Side-chain swaps in a minibinder against a Xanthocytophaga KTSC domain-containing protein

The site on this KTSC domain-containing protein from Xanthocytophaga posed a mixed chemical problem. A binder had to pair with the backbone of a β-strand, cover nonpolar side chains on neighboring helices, and accommodate acidic and basic groups lying close together. All structures and outcomes described here were computed, and none was measured.

Target sequence: MLLKTLHDNHVFSLPDMDKINRLVDNWADGTTYIVEVATPTMYRFYRYHLPEEFSNEFQQAQQMVNIVSAVEETFMLKKQRKKQERLLRK

Starting binder, 91 residues: SEEEEEEEERRAREILKAFLEERAAYRAENPPDKRGRYRESDPPPELSLEEMERAVRDGMGIRVSDEDEDEDDAPYLVLQPDGSAVLLEPQ

This is the structural model for those sequences.
Amino acid sequence: MLLKTLHDNHVFSLPDMDKINRLVDNWADGTTYIVEVATPTMYRFYRYHLPEEFSNEFQQAQQMVNIVSAVEETFMLKKQRKKQERLLRK
Amino acid sequence: SEEEEEEEERRAREILKAFLEERAAYRAENPPDKRGRYRESDPPPELSLEEMERAVRDGMGIRVSDEDEDEDDAPYLVLQPDGSAVLLEPQ
């Protein structure tokens, strides 16, 4: 369930990679993911460079992988359903 | 029903508008550095599951993007109290 996964991985309280000294290295290649999360009273973002590569070293990187994966899976499922509904419409 | 889906999307669009306003307010108070990178926010206290469920009822959304993409090209997910989500794609 998306909400439980987000909660279990601390979607609001995860520190940005700049707060994790050994992660703010000069890695030139690869993807930096950005998560933005908001409520009516709060806006927050954080970013992790290649969190998959650092997930064995840093729990926060694994938590970021879990958040990104859960959100992207939800996006893909929703996009697939919308595409299927359009294709079935006559 | 189509009426329920239209209302659901309308509510989700209001939540997205509020998100964009919150982001704009944050960025006005926290301008980017000389490299164009926005300063991260300090992490808040962890929320309990009940507190997160309340946030969902009040209007909670999330976006995942790649730093190399235009940030406004990434789709936005509005979480729903029933455990579903509404996907809002950029125009």
């Amino acid at each position: 369930m998306l909400l439980k996964t987000l909660h279990d991985n601390h979607v609001f309280s995860l520190p940005d990679m700049d707060k994790i000294n050994r992660l703010v290295d000069n890695w030139a290649d690869g993807t930096t993911y950005i998560v933005e999360v908001a409520t009516p009273t709060m806006y927050r973002f954080y970013r992790y460079h290649l969190p998959e590569e650092f997930s064995n070293e840093f729990q926060q990187a694994q938590q970021m992988v879990n958040i990104v994966s859960a959100v992207e899976e939800t996006f893909m499922l929703k996009k697939q359903r919308k595409k299927q509904e359009r294709l079935l419409r006559k | 029903s189509e009426e329920e889906e239209e209302e659901e999307e309308r509510r989700a669009r209001e939540i997205l508008k509020a998100f964009l306003e919150e982001r704009a307010a944050y960025r006005a108070e926290n301008p980017p550095d000389k490299r164009g990178r926005y300063r991260e926010s300090d992490p808040p206290p962890e929320l309990s599951l009940e507190e997160m469920e309340r946030a969902v009822r009040d209007g909670m959304g999330i976006r995942v993007s790649d730093e190399d993409e235009d940030e406004d090209d990434a789709p936005y997910l509005v979480l729903q109290p029933d455990g579903s989500a509404v996907l809002l794609e950029p125009q």

In the starting model, the binder's first strand paired with target I34, E36 and A38, while its first helix lay against target Y43. A long loop ran past target R47, R44 and F12 into the second helix, which met target L3 and H7. Two further strands covered the target helix bearing V71 and F75. Each candidate was made from, and compared with, the baseline, meaning the best design up to that point. Residues belong to the binder unless labeled as the target's.

Candidate 1. For this binder, A85->V in the third strand was predicted to be binding-neutral. Valine kept the backbone hydrogen bond to target K78, and its extra methyl groups reached target T74. Elsewhere, M52 exchanged target V11 for L6, and L79 reached target L3. The added nonpolar contact brought no clear benefit, and the starting design remained the baseline.

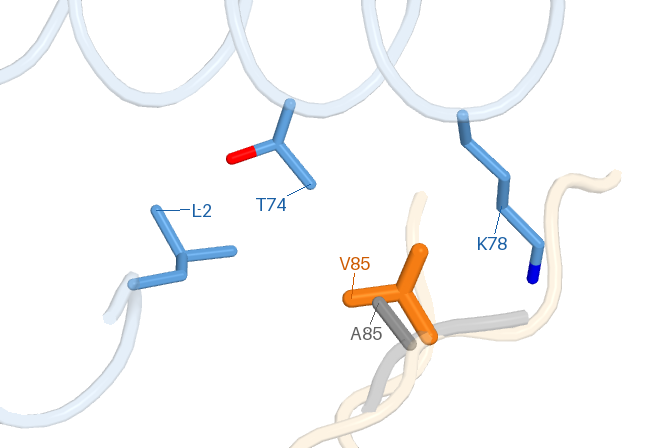
A85->V near target L2, T74 and K78, with the old side chain gray, the new one orange and target residues blue. Here and below, any dashes link polar atoms that lie close in one sampled model; the text follows the consensus of the predictions, so the two can differ.

Candidate 2. In this model, P44->L in the long loop appeared to leave the binder better at binding the target. Both residues rested against target F12, M42 and R44, but leucine added a backbone-to-backbone hydrogen bond with target F12. Proline has no amide hydrogen to donate, so leucine probably helped by supplying one while preserving the nonpolar contact. E40 also gained a hydrogen bond to the backbone of target R47. This candidate became the baseline.

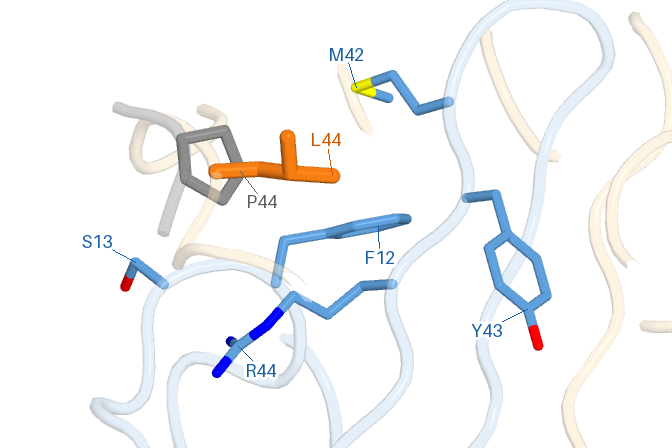
P44->L with target F12, M42 and R44.

Candidate 3. The binder was changed by E40->H and S41->K in the long loop and V64->L in the first strand, and the predicted result was impaired binding. Histidine removed a negative charge from beside target D16 and D18, but lost glutamate's hydrogen bond to the backbone of target R47. Lysine gave up serine's hydrogen bonds to target R44 and F45. Leucine kept target V68 and V71 and added target Y33 and E72. The lost loop bonds may have outweighed that wider contact, although no swap was isolated.

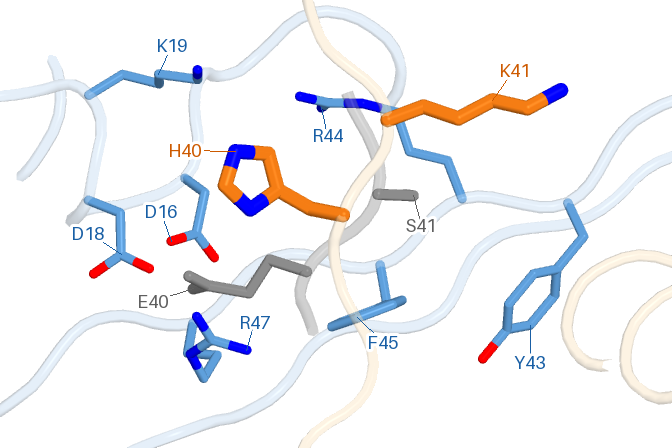
E40->H and S41->K among target D16, R44, F45 and R47.

Candidate 4. Taken together, D42->Q in the long loop with R63->W and D66->N in the first strand gave a variant expected to bind far less tightly than the baseline. Glutamine kept the backbone hydrogen bond to target R44, and asparagine stayed against target T31. Tryptophan preserved strand pairing with target E36 but replaced arginine's salt bridge with simple packing, while R23 formed a salt bridge to that glutamate instead. These modest changes did not explain so large a decline.

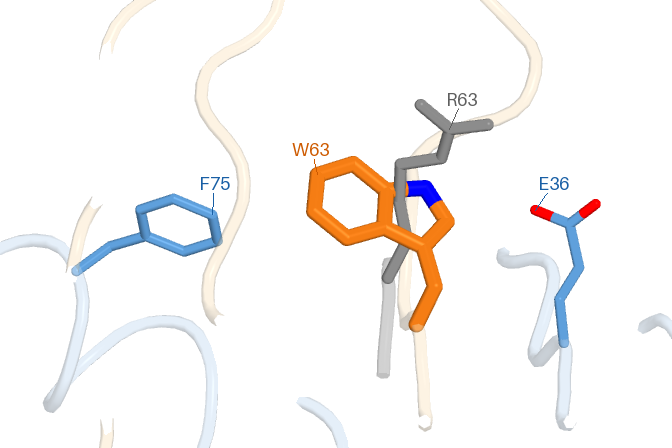
R63->W with target E36 and F75.

Candidate 5. Y26->D in the first helix, R63->H in the first strand and A85->V in the third left the binder's predicted hold on the target tighter. Aspartate still touched target Y43, and valine again reached target T74. Histidine kept the strand pairing and hydrogen-bonded to target E36, which also gained a salt bridge from R23. That glutamate thus had two polar partners, a plausible advantage. A85->V had been neutral on the starting design, which pointed toward the other swaps without separating them. All three were carried into the new baseline.

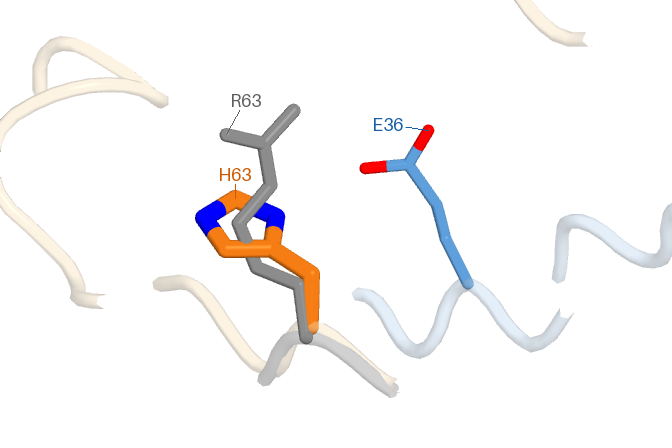
R63->H beside target E36.

Candidate 6. For the variant with E40->K and L44->A in the long loop and L87->Q in the third strand, predicted affinity declined. Lysine might have suited the nearby target aspartates, yet it made no steady contact. Alanine touched only target R44, losing the packing and backbone bond with target F12 and the contact with target M42. Glutamine kept target F75 but lost K78. Blame could not be apportioned, but an amide hydrogen at position 44 did not by itself secure the backbone bond.

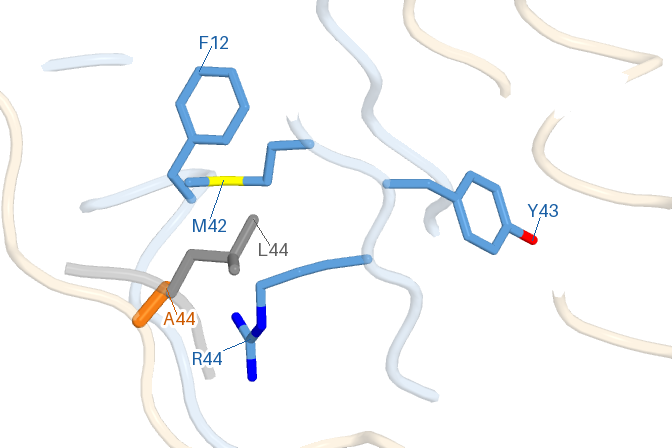
L44->A with target F12, M42 and R44.

Candidate 7. For this binder, L47->K in the long loop, D66->T at the end of the first strand and E67->Q just beyond it were predicted to hinder binding. Lysine retained target H7 and F12 but lost target M42. Threonine added contact with target Y33. Glutamine kept its backbone pairing with target T32 but lost target I34 and, being uncharged, the salt bridge to target R47. Either the lost nonpolar contacts or the lost ion pair could have contributed.

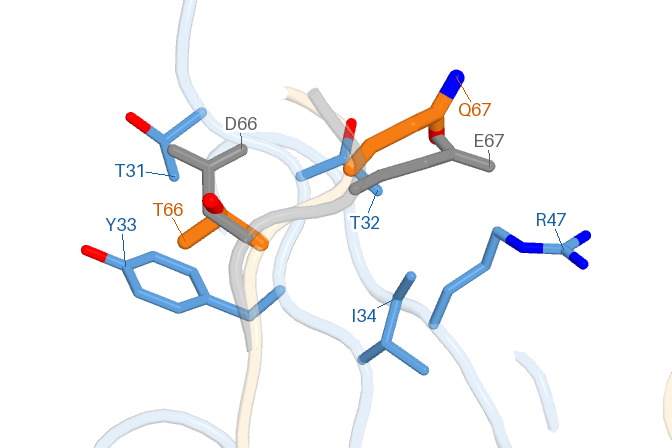
D66->T and E67->Q near target T31, T32, Y33, I34 and R47.

Candidate 8. In this model, P43->I in the long loop with I62->M and D66->A in the first strand appeared to leave the binder worse at binding the target. Isoleucine lost proline's contact with target S13 and only grazed target R44. Methionine still met target L6 and V71, but exchanged target V35 for V37. Alanine scarcely reached target T31. E40 also lost its hold on target R47, suggesting a loop shift, perhaps because proline's ring no longer restrained the backbone.

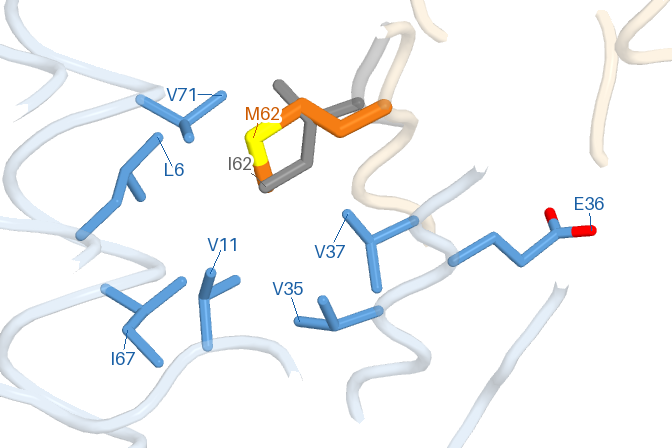
I62->M among target L6, V35, V37 and V71.

Candidate 9. The first helix was changed by E5->M, D26->E and R27->Y, and a severe impairment of binding was predicted. The variant could not be placed reliably on the target. In the baseline, E5 had no lasting contact, D26 touched target Y43, and R27 only brushed target E36. Such sparse contacts did not account for the result.

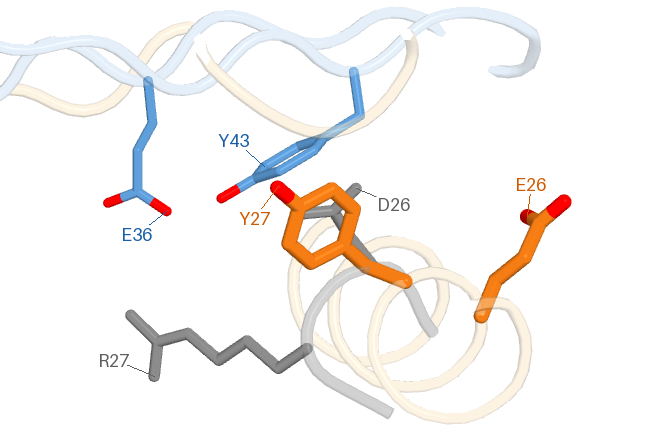
D26->E and R27->Y laid onto the earlier design's pose, near target E36 and Y43.

Candidate 10. In combination, E46->T in the long loop, M52->N in the second helix and G61->K in the first strand were expected to make binding far weaker. No dependable binding arrangement emerged. E46 had hydrogen-bonded to target H10 and S13, M52 had nestled against target L3, L6 and H7, and G61 had paired with target A38. Threonine may have been too short, asparagine too polar, or lysine too bulky for a glycine position.

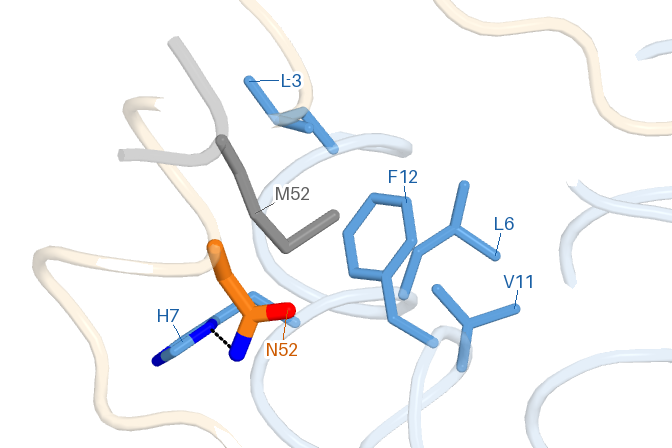
M52->N with target L3, L6, H7 and F12.

Candidate 11. E40->L and L47->A in the long loop, with M52->R in the second helix, left the predicted hold on the target far looser. The binder's position was uncertain, so only the old contacts could be read. Leucine could not reproduce the E40 side-chain hydrogen bond to target R47, alanine offered less surface to target F12 and M42, and arginine brought charge to a position facing target L3 and L6. Any of these might have mattered.

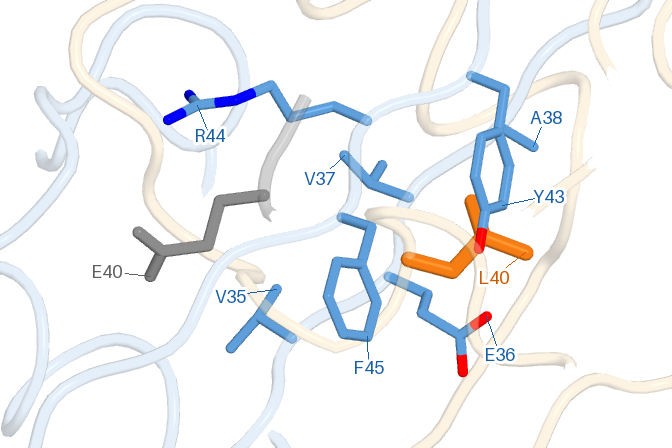
E40->L laid onto the earlier design's pose, with target Y43, R44 and F45.

Candidate 12. For the L44->P variant, which restored the original loop residue, predicted affinity declined. Proline still lay against target F12, M42 and R44, but the backbone bond to target F12 disappeared, as did the bond from E40 to target R47. New salt bridges, from E40 to target R44 and from D42 to target K19, evidently did not compensate. This single swap mirrored candidate 2 and supported the same explanation.

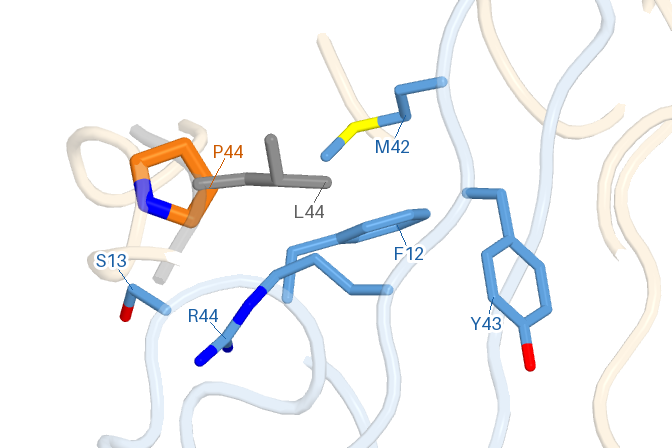
L44->P with target F12, M42 and R44.

Candidate 13. For this binder, D26->S in the first helix was predicted to hinder binding. Both residues touched target Y43, and no other contact changed, so the interface offered no explanation. The comparison favored aspartate over the smaller, neutral serine, but did not show that aspartate was better than the original tyrosine.

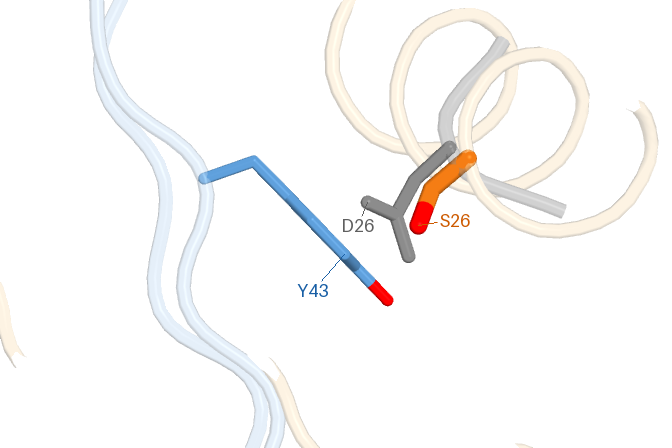
D26->S beside target Y43.

Candidate 14. In this model, L49->M at the start of the second helix appeared to leave the binder no better or worse at binding the target. Methionine kept the packing and backbone hydrogen bond with target H7, and its longer chain also reached target L3 and K4. As in candidate 1, extra contact alone gave no clear gain, and the baseline kept leucine.

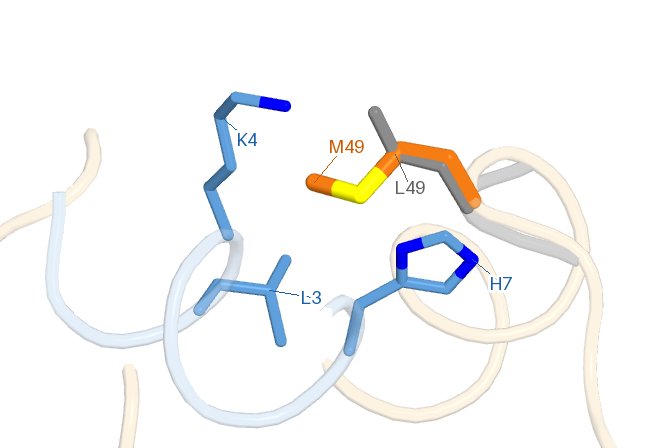
L49->M with target L3, K4 and H7.

Candidate 15. The binder was changed by E40->R and S48->E in the long loop and M60->Q in the first strand, and the predicted consequence was greatly impaired binding. The model gave no trustworthy placement. S48 had only skimmed target H7, whereas M60 had covered target F12 and T39, a role for which polar glutamine was probably less suited. Arginine at position 40 might have attracted target D16 and D18, but might also have repelled target R47.

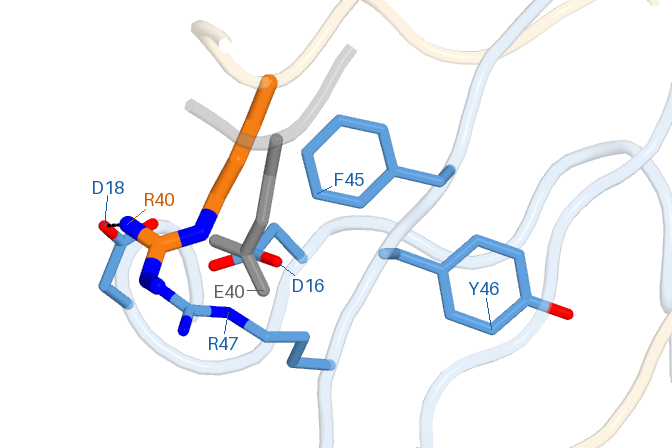
E40->R with target D16, D18, F45 and R47.

Candidate 16. Taken alone, L47->E in the long loop was expected to make the binder hold the target far less tightly than the baseline did. Glutamate kept the backbone bond to target H7 and contact with target F12, but lost target M42, as lysine had. Further along the loop, E40 and S41 lost hydrogen bonds to target R47 and R44. A charge on this nonpolar patch probably unseated the loop, consistent with the declines in candidates carrying lysine or the much smaller alanine here.

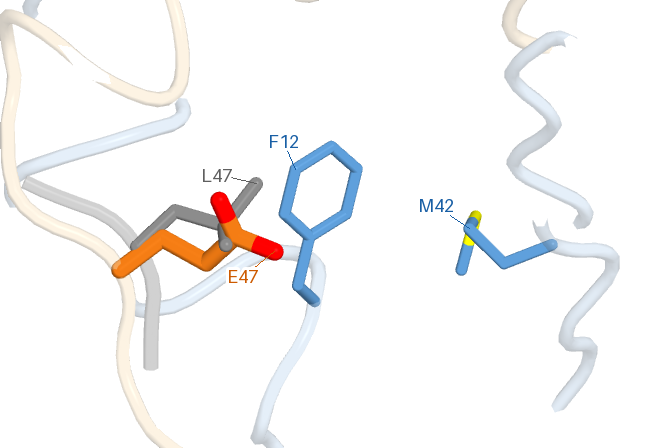
L47->E beside target F12 and M42.

The best design overall was candidate 5, which carried Y26->D, P44->L, R63->H and A85->V and was predicted to bind far better than the starting design, with a confidently modelled interface.

Final sequence: SEEEEEEEERRAREILKAFLEERAADRAENPPDKRGRYRESDPLPELSLEEMERAVRDGMGIHVSDEDEDEDDAPYLVLQPDGSVVLLEPQ

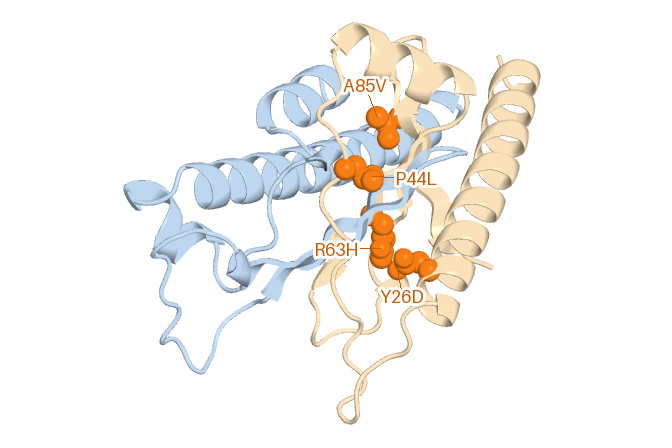
The final complex, with the target pale blue, the binder pale orange and side chains that differ from the start as orange spheres.

The predictions most clearly favored a loop anchored on target F12 and M42. Position 44 did best with leucine, which combined nonpolar bulk with a backbone hydrogen bond, and proline was disfavored there. Position 47 also favored leucine, with glutamate strongly disfavored. Aspartate was preferred to serine at position 26, while the larger nonpolar residues tried at 49 and 85 made little difference alone.

The remaining preferences were less certain, resting on grouped swaps and modelled contacts. They favored keeping the strand pairing through G61, H63, S65 and E67, with polar partners for target E36 at 23 and 63 and an acid at 67 for target R47. They also favored nonpolar side chains at 52, 60, 62 and 87, and the loop hydrogen bonds of E40, S41 and E46. Every candidate that replaced E40 fared worse, despite the acidic target residues beside it. Overall, the models argued against putting charge on the nonpolar patches and against trading loop hydrogen bonds for apparent charge complementarity.